The target is a DUF4279 domain-containing protein from Pseudomonas gingeri, possibly a single domain of it.

Target sequence: MNSYTFSVSLRFSGPDFDPRTVADYLELEPKWVHEKGLPRVSPSGKILGGTYEESYCSFPLCKKRDGNLYEFLLTELNKIKHHSEKIIKHTSLGNSVEFFIGWYGSGNIGETFKSDLMSRLGELNIDLSLDIYQI

Starting minibinder: MTLKEKIFAGLEKHKAELEKLARQFKKVKKKSKRGKELQKQIKEQIDIIDILLLYAIEKGVRINNEEYLDLVEKVIKEVREKN

In silico complex, binder last:
């Protein structure tokens, strides 16, 4: 099997949640936060006009990591499974949660996402987003 | 081109330009005429990258935005800390 690297973030988005509440119960520092209704501001502090239409927060879990992507995702999902009630409530309000994956490789790469992972993602309404790059 | 492809192409273009400007900035004095011009150009590229990232989120386009945010943070720090 050809080698690959991956970056994974856990992302919450939607019209009806408080990003700070998510960061608090996950006990994680978000990389990027937008709160619906607040003024749009760039990372450099520039006021961009208008307000955010939805809330958003992202939590980086790894950056260009080697190893087995399936095993990594299962491990990270296991770390948050005791928050399942909060995650399901989040999506029941019309919001979204996803593992966003930057997947980097050359030649033929692949991975088996076994049914135990896929079933748990489905039970929690967590999407799996793959952004694949040839390097 | 799809919207994702347009956003990605723009992000890659401006990432490359920001990296080039940052390398040039390392070679000059911060308060020189050239250093001041480079700082202005760096800010312009950062603003464009920020706007493209926000646009992607608002349009539901999935992009690996951490790479660009990390670069922007790195360059802002380098400019702030240069003597």
């Amino acid at each position: 099997m050809n080698s690959y690297t991956f970056s994974v973030s856990l992302r919450f988005s939607g019209p009806d949640f408080d990003p700070r509440t998510v960061a608090d119960y996950l006990e994680l520092e978000p990389k990027w936060v937008h709160e619906k209704g607040l003024p749009r501001v760039s990372p450099s502090g520039k006021i961009l006009g208008g307000t955010y239409e939805e809330s958003y927060c992202s939590f980086p879990l790894c950056k260009k990591r080697d190893g087995n992507l399936y095993e990594f995702l299962l491990t990270e999902l296991n770390k948050i499974k005791h928050h399942s009630e909060k995650i399901i409530k989040h999506t029941s309000l019309g919001n979204s949660v996803e593992f966003f994956i930057g997947w980097y490789g050359s030649g033929n790469i692949g991975e088996t996402f076994k049914s135990d992972l896929m079933s748990r993602l489905g039970e929690l309404n967590i999407d799996l987003s793959l952004d694949i790059y040839q390097i | 081109m799809t919207l994702k492809e347009k956003i990605f192409a723009g992000l890659e273009k401006h990432k490359a330009e920001l990296e080039k400007l940052a390398r040039q900035f390392k070679k000059v004095k911060k308060k020189s005429k050239r250093g001041k011009e480079l700082q202005k150009q760096i800010k312009e590229q950062i603003d464009i990258i920020d706007i493209l990232l926000l646009y992607a989120i608002e349009k539901g386009v999935r992009i690996n935005n951490e790479e660009y945010l990390d670069l922007v943070e790195k360059v802002i720090k380098e400019v702030r800390e240069k003597n």

All structures and binding effects described here are computed predictions, not measurements.

## Candidate 1: I51E and N64Q

Q: The binder's I51, in helix 2, grazes target L48, while its loop residue N64 rests on target F100 and hydrogen-bonds to Y104. What happens with I51E and N64Q together?

A: This candidate is more likely to bind, by the model, and becomes the running best. E51 forms a salt bridge with target K46 and lies against L48. Q64 keeps F100, reaches Y133, and hydrogen-bonds to D131 instead of Y104. Charge pairing and glutamine's extra length could both help, but their effects cannot be separated.

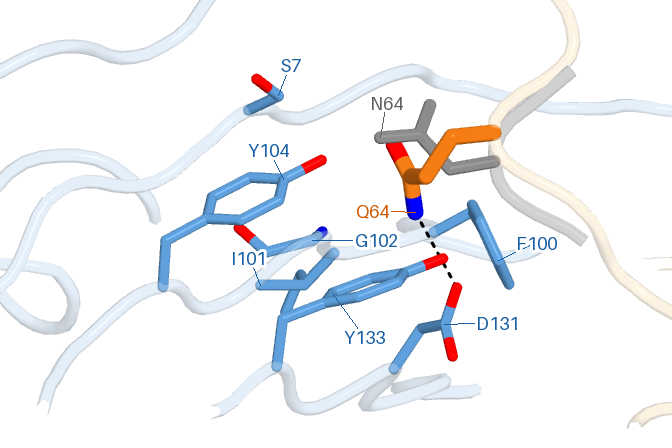
N64Q near target F100, Y104, D131 and Y133, with the old side chain gray, the new one orange and target residues blue. These views use one predicted model apiece and draw its polar contacts as dashes; the text goes by what most predictions agree on, which may be fewer bonds.

## Candidate 2: D50Y

Q: In helix 2, the binder's D50 touches target S42 and P43 and hydrogen-bonds to the side chain and backbone of S44. How does D50Y fare?

A: The predicted chance of binding is about the same, so the running best stays. Y50 spreads over target W32, V41, S42, P43 and L48, and hydrogen-bonds to Y52 and the V41 backbone. The broader contact may only offset losing this position's bonds to S44.

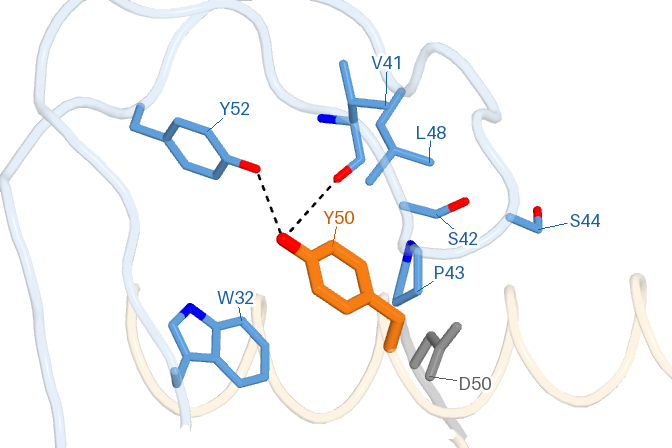
D50Y among target W32, V41, S42, P43, S44, L48 and Y52.

## Candidate 3: D50E

Q: What if the same aspartate, with its hydrogen bonds to target S44, is lengthened by D50E?

A: By the model, binding becomes more likely, and the change is carried forward. E50 retains the bonds to S44 and adds one to S42, while binder E66 gains a hydrogen bond to target S58. The longer side chain probably places its carboxylate better among the loop's serine hydroxyls and backbone.

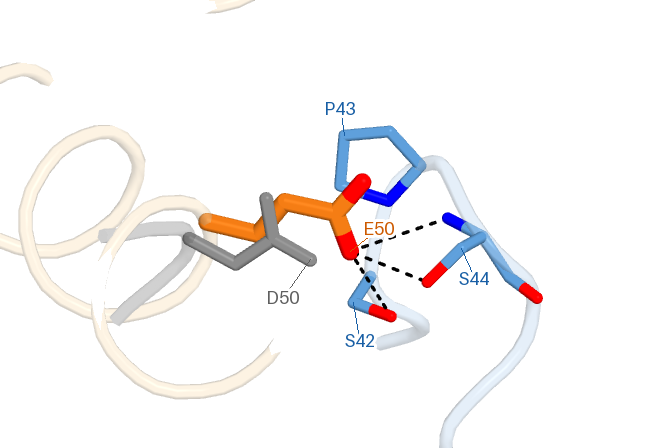
D50E beside target S42, P43 and S44.

## Candidate 4: Q64P

Q: The binder's loop residue Q64 lies against target F100 and Y133 and hydrogen-bonds to D131. What does Q64P do?

A: The model finds binding about equally likely, and glutamine stays. P64 touches only Y133. Elsewhere, binder R62 and E67 gain hydrogen bonds to target S129 and Y104, respectively. These may compensate, and the result suggests that the bond to D131 is not essential.

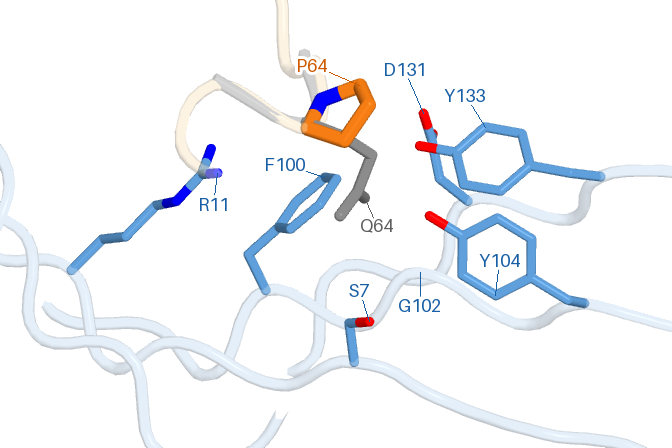
Q64P near target F100, Y104, D131 and Y133.

## Candidate 5: A16K

Q: The binder's A16, in helix 1, has no lasting contact with the target. Does A16K make a difference?

A: The candidate is neither clearly more nor less likely to bind, by the model, and is not kept. K16 also stays out of contact, so its positive charge presumably has no target partner within reach.

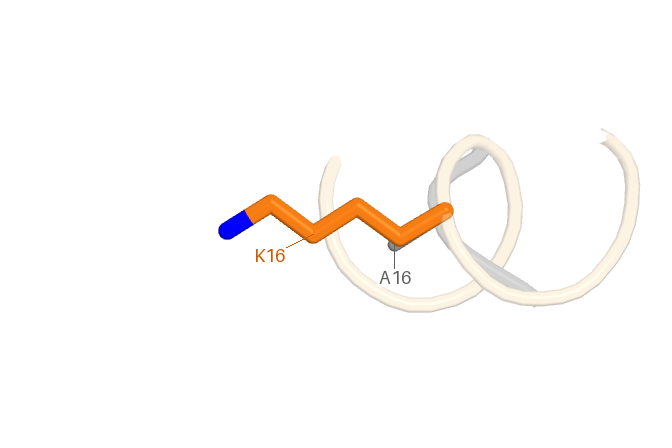
A16K, with no target residue close enough to be drawn.

## Candidate 6: E58W

Q: The binder's E58, in helix 2, forms a salt bridge with target R40. What follows from E58W?

A: Binding is far less likely, by the model, and E58 stays. W58 merely brushes target E53, and the salt bridge is gone. Binder E51 and L54 also lose their contacts with target L48 and Y52, respectively. New contacts from binder N65 to target W32 and Y56 apparently cannot replace the charge pair and nearby packing.

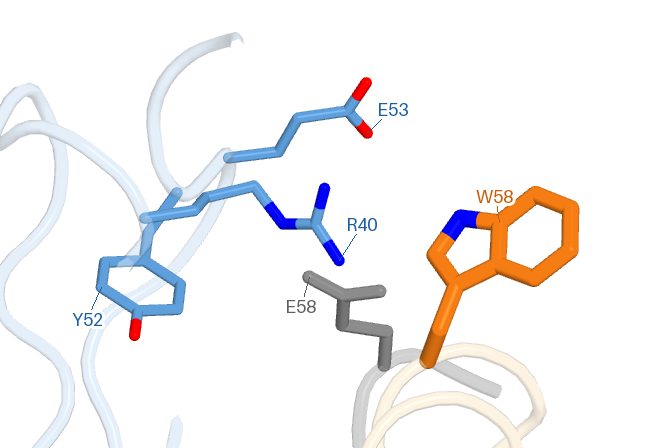
E58W near target R40, Y52 and E53.

## Candidate 7: I63W

Q: The binder's loop residue I63 hydrogen-bonds through its backbone to target R11. What is the effect of I63W?

A: The model makes this candidate much less likely to bind, so it is dropped. The backbone bond survives, but binder F8 leaves target Y133 and binder L69 leaves target P43. Binder Q64 now bonds to target D131 through backbone instead of side chain. The bulky ring may disturb how the loop and helices sit, though these shifts do not fully explain so large a loss.

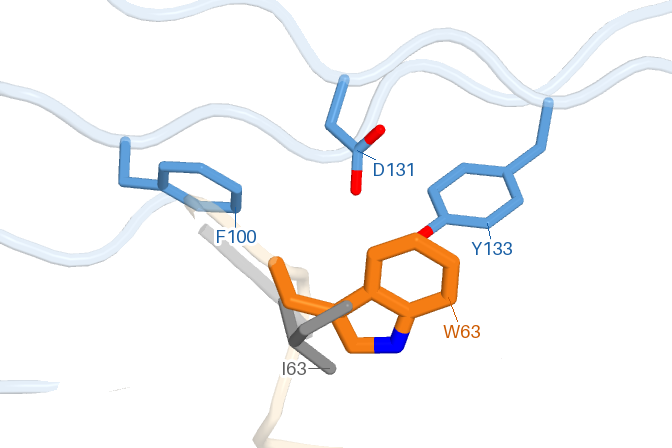
I63W near target F100, D131 and Y133.

## Candidate 8: E50I and L69F

Q: Binder E50 hydrogen-bonds to target S42 and S44, and binder L69, in helix 3, contacts target K31, W32 and P43. What comes of combining E50I and L69F?

A: The modelled likelihood of binding hardly moves, and neither change is kept. I50 lies against target W32, S42 and P43, while F69 keeps only K31 and W32. The binder's E51 loses its salt bridge, and its L53 and I57 leave W32. Binder D47, however, takes up hydrogen bonds to both serines, which may cushion the losses.

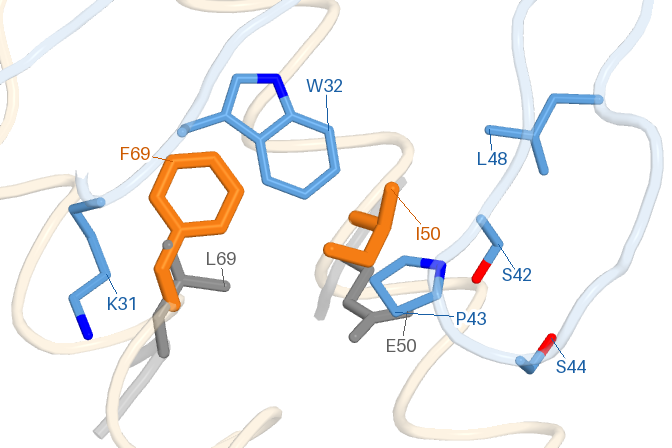
E50I and L69F with target K31, W32, S42, P43, S44 and L48.

## Candidate 9: I76Q

Q: In helix 3, the binder's I76 makes only glancing contact with target S44. How does I76Q compare?

A: With glutamine here, the design is more likely to bind, by the model, and becomes the running best. Q76 hydrogen-bonds to S44, and binder R62 gains a bond to target S129, although binder E50 no longer lies as closely against target S42. An amide probably suits the serine hydroxyl better than a hydrocarbon does.

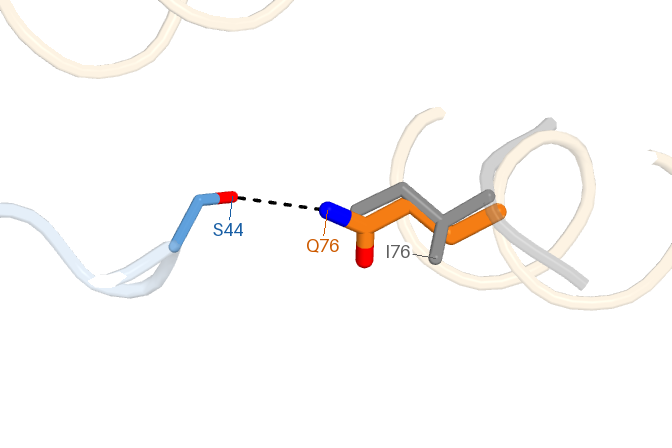
I76Q beside target S44.

## Candidate 10: E58D

Q: Binder E58 still pairs with target R40. What happens when E58D shortens the side chain while keeping its charge?

A: The model judges binding less likely, so glutamate remains. D58 still forms the salt bridge, and the contacts alone do not explain the decline. One possibility is that the shorter side chain reaches R40 with poorer geometry.

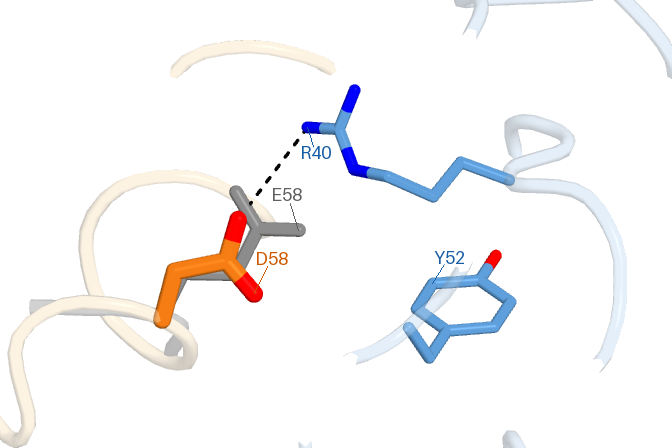
E58D near target R40 and Y52.

## Candidate 11: I63L

Q: The binder's I63 meets target R11 through a backbone hydrogen bond. What does I63L bring?

A: Predicted binding is essentially unchanged, and isoleucine stays. L63 keeps the backbone bond, while binder R62 loses its bond to target S129. Since leucine is tolerated and tryptophan is not, side-chain size probably matters here, even though the target contact uses the backbone.

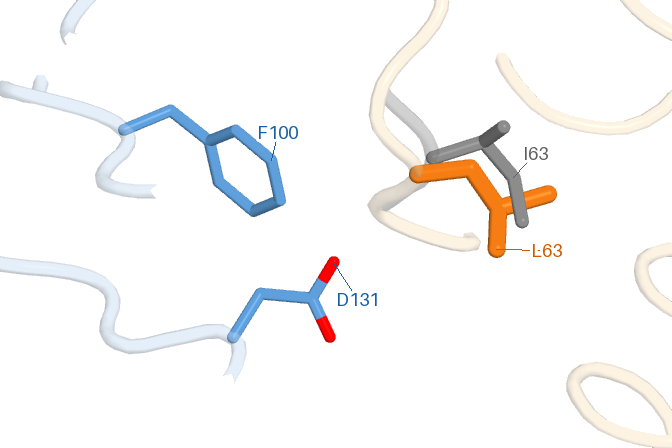
I63L near target F100 and D131.

## Candidate 12: L54I and R62K

Q: Binder L54, in helix 2, rests against target W32 and Y52. Binder R62, in the loop, touches target F100, forms a salt bridge with E98 and hydrogen-bonds to S129. How do L54I and R62K fare together?

A: By the model, the pair is about as likely to bind as the running best, which stays. I54 keeps W32 and exchanges Y52 for H34, S42 and L48. K62 reproduces the arginine's contacts. Each change preserves its side chain's chemical character, which probably explains the tolerance.

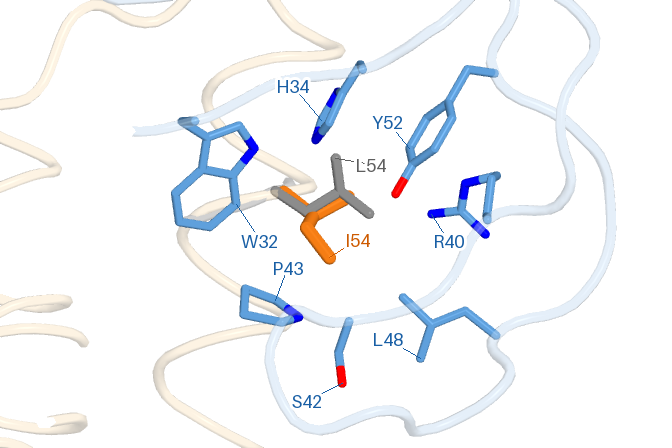
L54I among target W32, H34, S42, L48 and Y52.

## Candidate 13: E66D and E67R

Q: In helix 3, binder E66 forms a salt bridge with target R11, touches K31 and hydrogen-bonds to S58. Binder E67 pairs with target K64. What is the result of E66D with E67R?

A: This combination is less likely to bind, by the model, and is set aside. D66 retains only the K31 contact, and R67 puts a positive charge close to target K64. Binder Q64 also loses its bond to target D131. Shortened reach and charge repulsion are both plausible causes, and neither is tested alone.

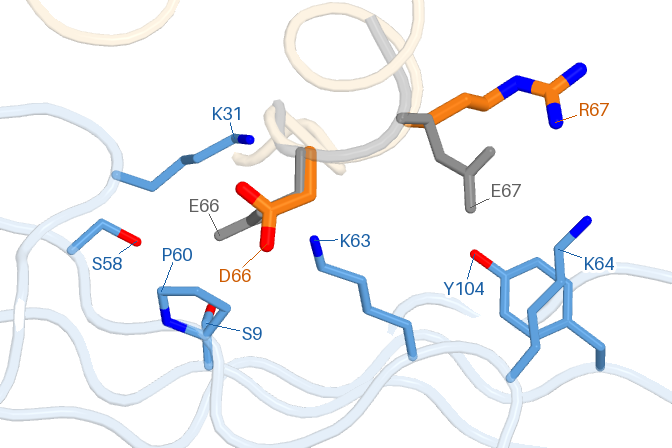
E66D and E67R near target K31, S58, K63 and K64.

## Candidate 14: D47M and R62A

Q: Binder D47, in helix 2, lies against target K46, while binder R62 engages target E98, F100 and S129. What do D47M and R62A do together?

A: The predicted chance of binding falls, and both original residues stay. M47 still touches K46, but A62 keeps only F100. Binder E66 also switches its hydrogen bond from target S58 to S9. Losing the salt bridge to E98 is a likely cause, consistent with the tolerance of lysine at 62, but D47M may contribute.

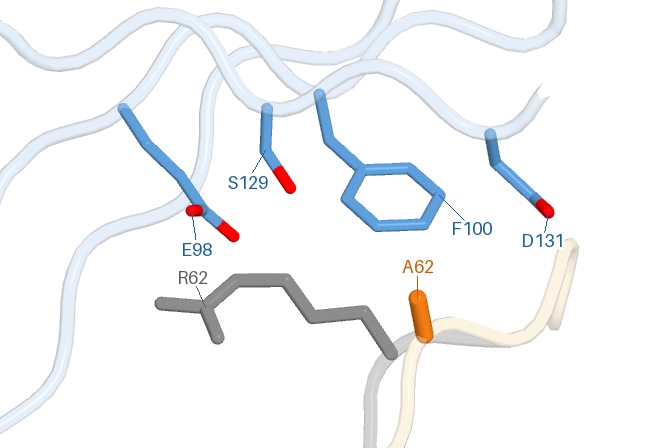
R62A near target E98, F100, S129 and D131.

## Candidate 15: F8W

Q: In helix 1, the binder's F8 sits against target Y133. What does the larger ring of F8W do?

A: The model sees no real difference in the likelihood of binding, so F8 stays. W8 only skims Y133, and binder R62 loses its bond to target S129. Close packing at position 8 therefore seems to contribute little.

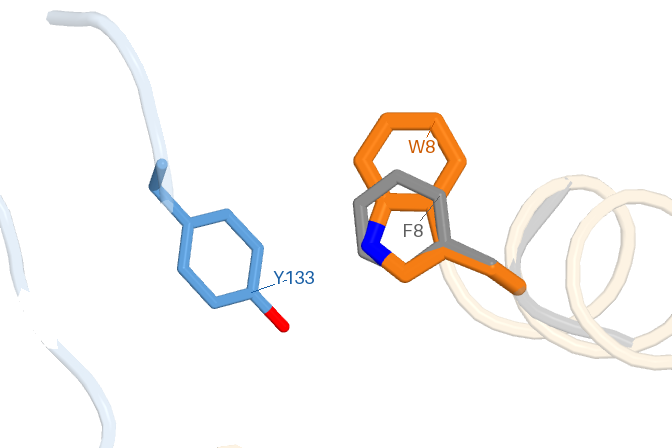
F8W beside target Y133.

## Candidate 16: E58T

Q: Binder E58 holds its salt bridge to target R40. How does E58T compare?

A: The threonine candidate is far less likely to bind, by the model, and is not kept. T58 makes no lasting target contact, and binder R62 loses its bond to target S129. Both uncharged replacements at 58 cost more than aspartate does, suggesting that negative charge matters most and length refines the fit.

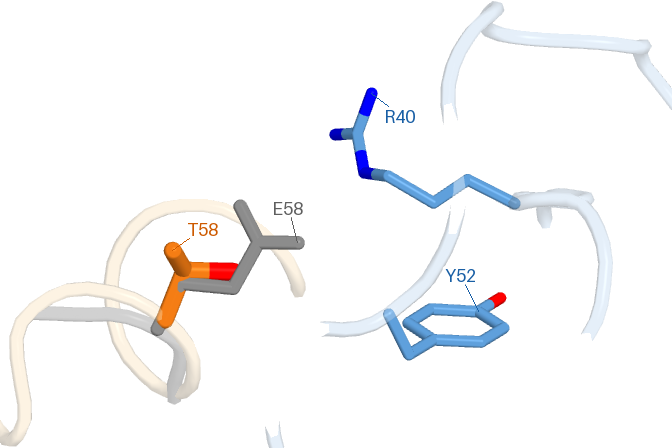
E58T near target R40 and Y52.

## The overall best

Candidate 9 is the overall best, carrying D50E, I51E, N64Q and I76Q. By the model, it is far more likely to bind than the starting design, and its interface is predicted with confidence.

Final sequence: MTLKEKIFAGLEKHKAELEKLARQFKKVKKKSKRGKELQKQIKEQIDIIEELLLYAIEKGVRIQNEEYLDLVEKVQKEVREKN

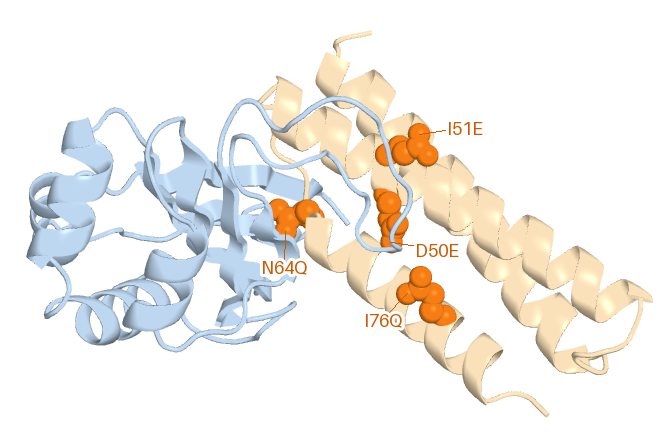
The whole final complex, with the target pale blue, the binder pale orange and the side chains that differ from the start as orange spheres.

## What this target wants

The predictions favor acidic side chains that comfortably reach the target's basic residues. The clearest case is binder E58 opposite target R40. Binder E51 pairs with target K46, and in helix 3, E66 meets target R11, E67 meets target K64, and D70 and E73 meet target K31. These other pairs are not tested individually. Facing target E98, the preference appears to reverse, with arginine or lysine suiting binder position 62.

At the target's S42 to S44 loop, the predictions favor long hydrogen-bonding side chains, namely glutamate at binder position 50 and glutamine at 76. Nonpolar binder residues L53, L54, I57 and L69 cover target W32. Binder Q64 lies over target F100 and Y133, although proline does about as well there.

The model disfavors shortening or neutralizing binder E58 and placing tryptophan at 63, where isoleucine or leucine fits. The paired changes also caution against shortening binder E66, placing a positive charge opposite target K64, or removing the charge at binder position 62. Larger aromatic side chains at 8 or 50 bring no predicted gain.